# Reading a helical interface: a minibinder for a DUF4168 protein

The starting design was an 87-residue minibinder that laid its second helix across a helical face of a DUF4168 domain-containing protein from Chryseosolibacter. All structures and outcomes described here were model predictions, not experimental results.

Target sequence: MKRLKIFLPVMFVFAVTMSQAQTASQSFNDEDLKKYAITMDSVKGMQATLQDIIAEMVQKNTVMSVARYNELFKIANDQAKLTEAKATPEEIKFVNDVAAKRKEETTRINNTYQALAKEYVGLKAFNAIKKSLASDETVKAKYDAMSKELESKGGE

Starting binder: SEEFERELREIIEAFEEEKREIKAYYEPLLDDLERRTLEAIAAGDTAEAQRLAAELNAADDRYTLALIRNYNQLELKVSMFLNFVFN

Folding the sequences together gives this model.
């Protein structure tokens, strides 16, 4: 009787809403957004680890001060500037050793990022999420909540 | 494209903003430590001067490492952006 009438209108509206939501122009769902957040959190962690490795190498080395490293690493590929700075062979070797470690880790990070973006998330969903984060406040809020949760689990 | 240039500009702008924040935090700290070190020297307080000079050197190392970290982060983000776009 009255219960059946009320239930039918509610079910119709719900079904229409669910159908429209499933056919919305977004090329991703909340599962895809979570995978994207996991990808970005993983890359952020690898970036932080790389920076810690480099900082330790610079702090612990027996060749040069932090200040001297700062002077030389920006000009490591410019022989004229290295000569002007009076860089020694030992100093040049250390700067190049750090640069080689950065390159090795950057390559590993890039390979992991591309694999996560293309295979774990899926490139279409990845690009759609990236674009939506720039313009859709609802997607941004969901992502920020997911990102914050991931940070609290990984952070100590 | 305009999207390419905008994204690259955003990476560079983030680097410059972080650089400004690092400088704003450390430069007043280093200036204060240097001033206090010179005051301790002028007062003949050798122990305090040595303590402050050690703090100044430690703070200068942290400042320099923060600038290096920010620059390395820029290089990494540019590398990831370009690699993703062209591969």
């Amino acid at each position: 009787m009255k219960r059946l009438k009320i239930f039918l209108p509610v079910m119709f509206v719900f079904a229409v809403t669910m159908s429209q939501a499933q056919t919305a122009s977004q090329s991703f769902n909340d599962e895809d957004l979570k995978k994207y957040a996991i990808t970005m959190d993983s890359v952020k962690g690898m970036q932080a680890t790389l920076q810690d490795i480099i900082a330790e190498m610079v702090q612990k080395n027996t060749v040069m001060s932090v200040a001297r490293y700062n002077e030389l690493f920006k000009i490591a590929n410019d022989q004229a500037k290295l000569t002007e700075a009076k860089a020694t062979p030992e100093e040049i070797k250390f700067v190049n050793d750090v640069a080689a470690k950065r390159k090795e880790e950057t390559t590993r990070i890039n390979n992991t990022y591309q694999a996560l973006a293309k295979e774990y998330v899926g490139l279409k969903a990845f690009n759609a999420i990236k674009k939506s984060l720039a313009s859709d406040e609802t997607v941004k809020a969901k992502y920020d909540a997911m990102s914050k949760e991931l940070e609290s689990k990984g952070g100590e | 494209s305009e999207e390419f240039e905008r994204e690259l500009r955003e990476i560079i702008e983030a680097f410059e903003e972080e650089k400004r924040e690092i400088k704003a935090y450390y430069e007043p700290l280093l200036d204060d430590l240097e001033r206090r070190t010179l005051e301790a020297i002028a007062a003949g307080d050798t122990a305090e001067a040595q303590r402050l000079a050690a703090e100044l050197n430690a703070a200068d190392d942290r400042y320099t490492l923060a600038l290096i970290r920010n620059y390395n982060q820029l290089e990494l983000k540019v590398s990831m952006f370009l690699n993703f776009v062209f591969n």

At one end of the interface, the binder's T64, L65 and I68 gathered around target V66 and N70. In the middle, its R69 and E75 formed salt bridges with target D52 and R102. At the other end, its M80 and F84 lay against a hydrophobic patch around target Y113.

Each variant was compared with the template, meaning the best design up to that point. Below, residues belong to the binder unless marked as the target's.

## The salt bridges and their flanks

The first variant was R69Y/S79Y/N87E. R69 had rested against target Q51 and paired with target D52, S79 had hydrogen-bonded to target N110, and N87 had made a backbone hydrogen bond with target K118. The variant's predicted hold on the target was far weaker. Y69 still met target Q51 and Y79 leaned on target T106 and N110, but the salt bridge and those hydrogen bonds were gone. Q73 and N83 also lost contacts. Aromatic bulk seemed a poor trade for polar pairing.

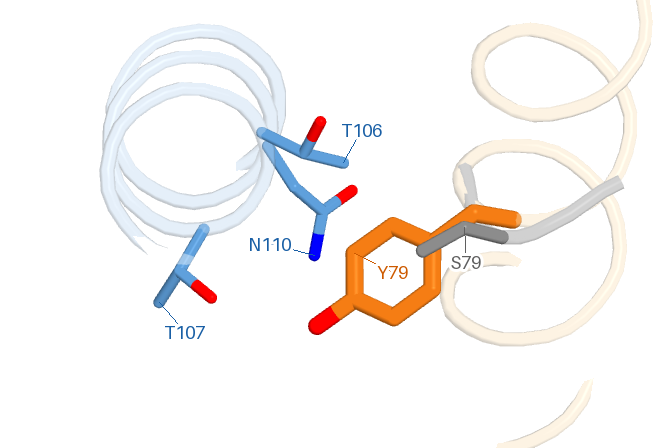
S79Y beside target T106, T107 and N110, with the old side chain in gray, the new one in orange and target residues in blue. These views use one predicted model apiece and draw its polar contacts as dashes; the discussion ignores those that don't recur across predictions.

T64W replaced a small threonine that sat against target V66 and N70. Relative to the template, it greatly weakened the modelled association. The binder could no longer be placed reliably, so its new contacts were unknown. Tryptophan's double ring may have been too large for the site.

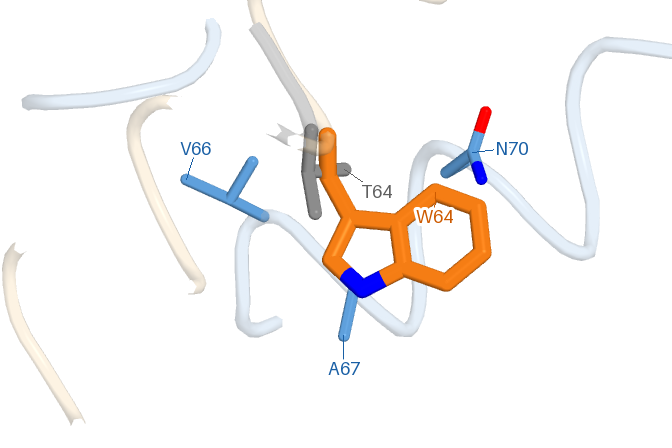
T64W laid onto the earlier design's pose, near target V66, A67 and N70.

R69E/S79A changed the arginine paired with target D52 and the serine bonded to target N110. This pair fell far short of the template in the predictions, and no dependable binding mode emerged. Glutamate would face a like charge and alanine has no hydroxyl to offer, so either could have been responsible.

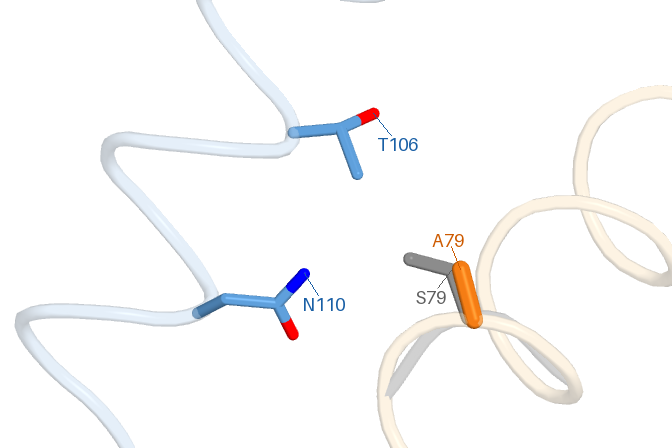
S79A near target T106 and N110, superposed on the earlier design's pose.

R69N/M80V altered the same arginine along with the methionine lying against target V43 and Y113. It was predicted to be highly detrimental to binding, and the binder's position became uncertain. Both replacements were shorter, and probably lacked the reach of the originals. Asparagine also carried no charge.

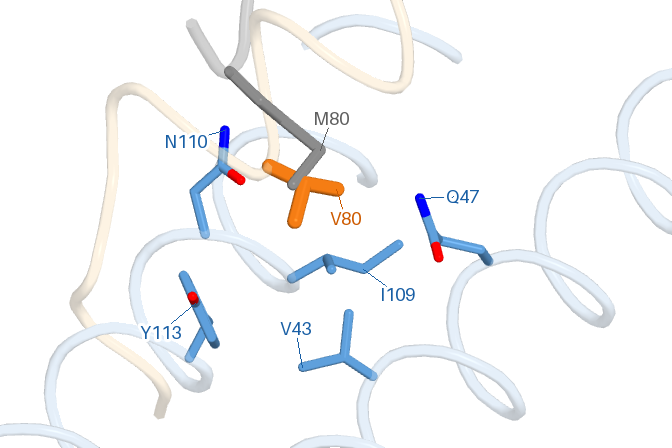
M80V with target V43, Q47, I109, N110 and Y113.

N72V/E75H/M80K involved the asparagine and glutamate that met target R102, plus that methionine. The computed hold on the target was much weaker, with no trustworthy arrangement to inspect. Removing the arginine's acidic partner and putting a charge into a hydrophobic patch were both plausible costs.

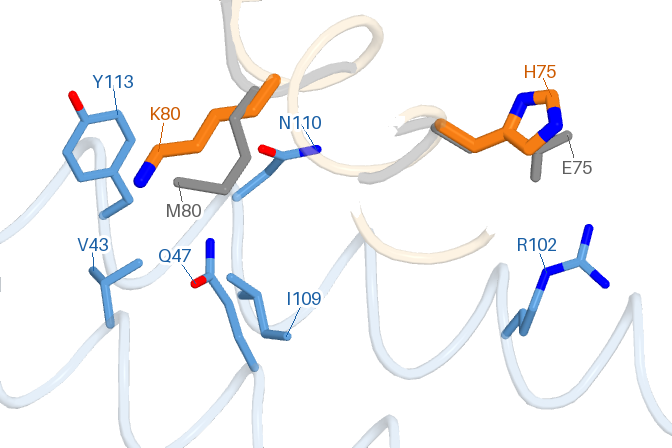
E75H and M80K on the earlier design's pose, with target V43, Q47, R102, I109, N110 and Y113.

## Facing the target's Q47 and Q51

In F4N/D60E/Q73E, only Q73 had been steadily engaged, through hydrogen bonds to target Q47 and Q51. The substitutions left the predicted association about the same, and the template was kept. N4 and E60 stayed out of the interface, E73 only grazed target Q51, and E3 picked up a contact with target K131. Either the glutamine's bonds mattered little or the new contact offset their loss.

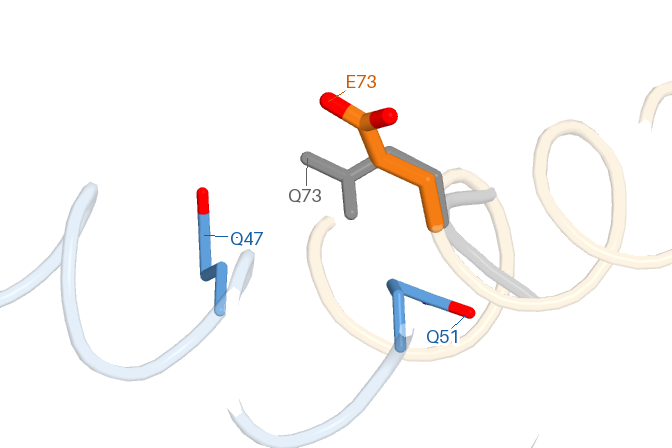
Q73E next to target Q47 and Q51.

Q73S changed that hydrogen-bonding glutamine alone. It roughly matched the template in the predictions and was not carried forward. Serine kept a bond to target Q47 but none to target Q51. Together with the glutamate variant, this suggested a position that accepted quite different polar side chains.

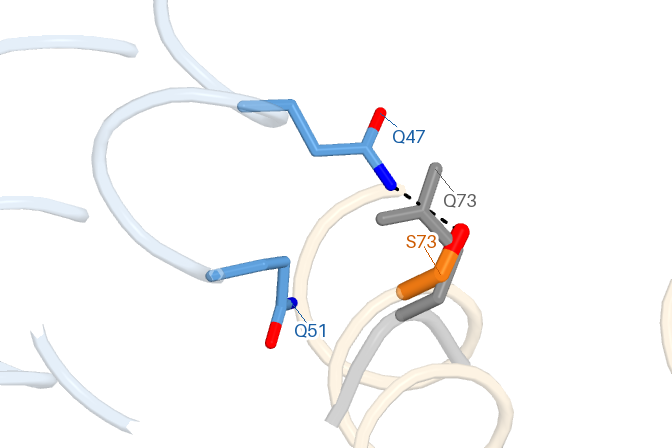
Q73S next to target Q47 and Q51.

## Around the target's V66 and N70

T64M/I68V/R69H changed the threonine by target V66 and N70, the isoleucine against target Y69, N70 and F73, and the arginine paired with target D52. The set was predicted to be very harmful to binding, and yielded no reliable complex. Valine offered less hydrophobic surface, and histidine is short and mostly uncharged, but their effects could not be separated from the methionine's.

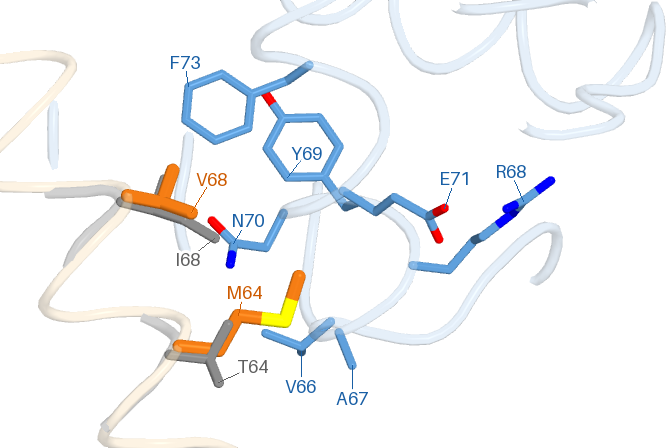
I68V and T64M overlaid on the earlier design's pose, with target V66, A67, R68, Y69, N70, E71 and F73.

T64H/E75D again replaced the threonine by target V66 and N70, and shortened the acid paired with target R102. The predicted hold on the target was stronger, and this variant became the template. H64 kept the threonine's neighbors and added target A67, while D75 preserved the salt bridge.

Nearby, L65 gained target A55, and both N72 and the R69 backbone hydrogen-bonded to target Q51. D61 loosened from target V66, I68 from target F73 and Q73 from target Q47, suggesting that the helix had settled slightly differently. Histidine's single ring may have fitted where tryptophan had not, though neither substitution could be credited alone.

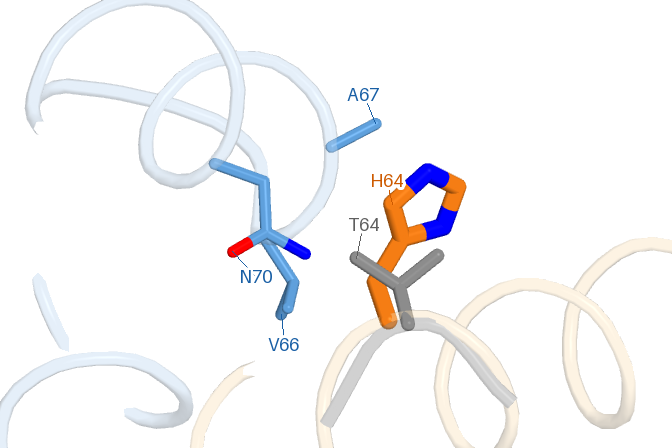
T64H beside target V66, A67 and N70.

## The two ends of the interface

H64V/N83Q/F84H changed the new histidine by target V66, A67 and N70, the asparagine meeting target N110 and Q114, and the phenylalanine nestled among target Y113, A117, L123 and F126. Relative to the template, it sharply weakened the modelled association and left the binding mode unresolved. A polar ring probably suited that oily pocket poorly, although the other substitutions may also have hurt.

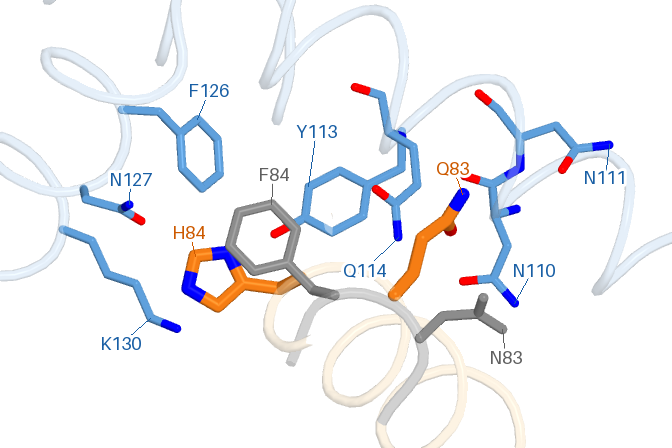
F84H and N83Q on the earlier design's pose, with target N110, N111, Y113, Q114, F126, N127 and K130.

In D61Y/L65R/N83Y, the aspartate had only brushed target V66, the leucine had sat among target A55, Q59 and V66, and the asparagine had met target N110 and Q114. The variant badly underperformed the template in the predictions and could not be positioned with confidence. All the replacements were larger, so crowding was plausible, as was a penalty for charge in the leucine's largely nonpolar niche.

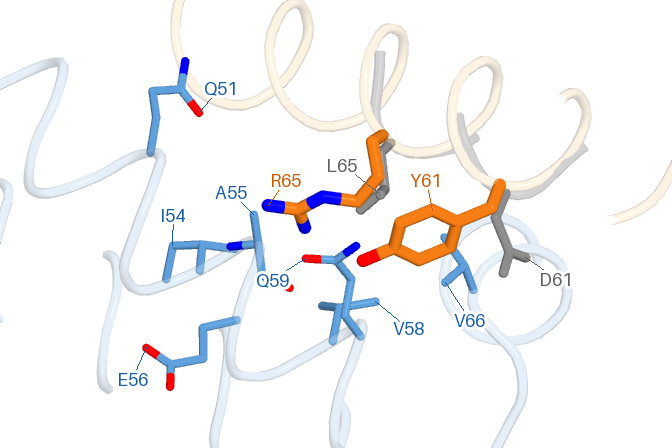
L65R and D61Y superposed on the earlier design's pose, with target Q51, I54, A55, E56, V58, Q59 and V66.

## Along the target's N70, F73 and R102

D60T/I68K/D75K replaced an aspartate skimming target A67, the isoleucine against target Y69 and N70, and the acid paired with target R102. It was predicted to be strongly detrimental, and no credible placement was found. K75 would confront a positive arginine, while K68 would bring charge to a site that had held a hydrocarbon.

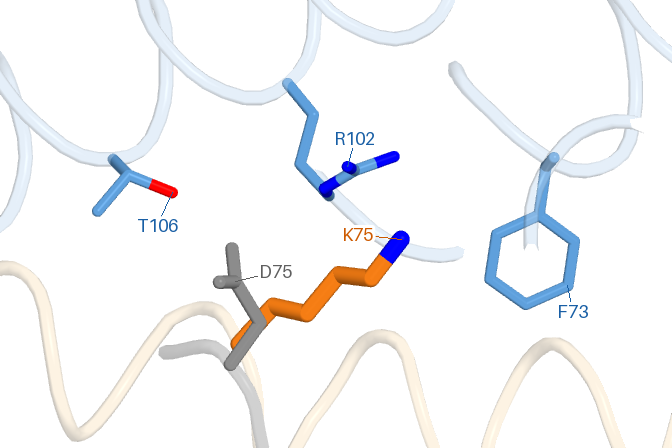
D75K laid onto the earlier design's pose, near target F73, R102 and T106.

L67Q replaced a leucine in only glancing contact with target N70. The computed hold on the target was stronger, and the variant became the template. Q67 hydrogen-bonded to target N70, and Y71 gained a contact with target K74. The gain belonged to this lone substitution, most likely because an amide could pair with the asparagine as leucine could not.

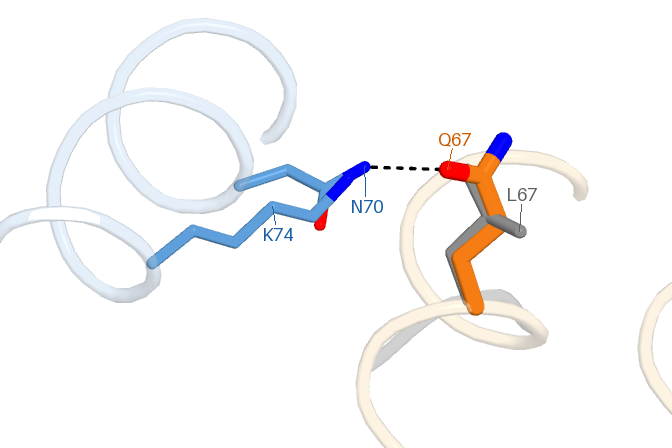
L67Q beside target N70 and K74.

R69Q/L76G changed the arginine engaging target Q51 and D52 and the leucine resting on target Q47, T106 and I109. It greatly weakened the predicted association, leaving no dependable structure of the complex. Glutamine could not form the salt bridge, while glycine removed the leucine's side chain and tends to destabilize helices.

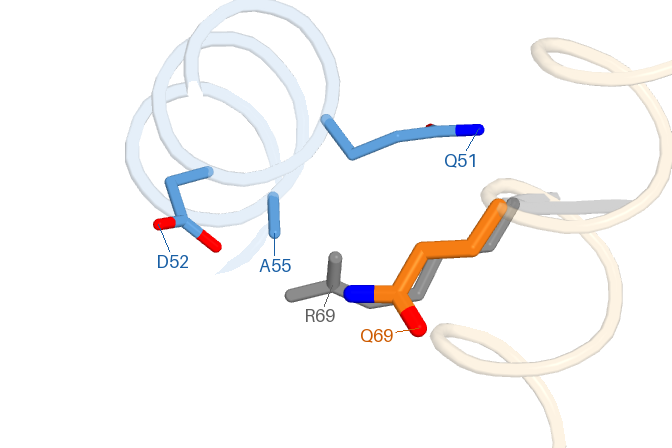
R69Q overlaid on the earlier design's pose, near target Q51, D52 and A55.

In R62Q/Y71T/K77E, the tyrosine had lain against target F73 and K74, while the arginine and lysine had made no lasting target contacts. The variant outperformed the template in the predictions and replaced it. T71 kept target F73, Q62 brushed target Q59, and E77 brushed target Q47. I68 regained target F73 and Q73 bonded to target Q47 and Q51, though L76 lost target I109. A smaller residue at 71 may have let the helix sit better, but the contacts did not clearly explain the gain.

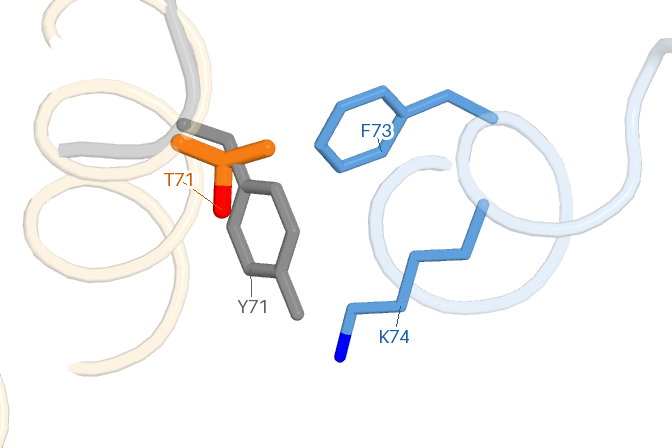
Y71T beside target F73 and K74.

## What this target wants

That last variant was the best overall, carrying R62Q/T64H/L67Q/Y71T/D75 in place of E75/K77E, or in full substitution form R62Q/T64H/L67Q/Y71T/E75D/K77E. Its interface was modelled with confidence, and it was predicted to bind far better than the starting design.

Final binder: SEEFERELREIIEAFEEEKREIKAYYEPLLDDLERRTLEAIAAGDTAEAQRLAAELNAADDQYHLAQIRNTNQLDLEVSMFLNFVFN

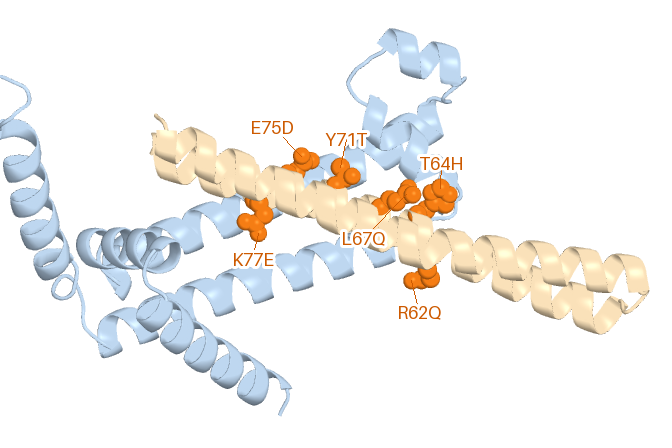
The final complex, with the target in pale blue, the binder in pale orange and side chains that differ from the start as orange spheres.

The predictions favored hydrophobic anchors along the second helix: L65 by target V58 and V66, I68 by target Y69 and F73, L76 by target T106, and M80 and F84 around target Y113. They also favored arginine at 69 opposite target D52 and an acid at 75 opposite target R102, with small polar S79 and N83 facing target N110. Every variant that changed one of these features fared far worse, but always with other substitutions present, so their individual importance remained an inference.

The clearest predicted gain came from a hydrogen-bonding glutamine at 67, beside target N70. Histidine at 64 and threonine at 71 appeared in improved combinations, and position 73 tolerated other polar residues. The predictions argued against tryptophan at 64 and, less directly, against breaking either central salt bridge or making the hydrophobic anchors smaller, polar or charged.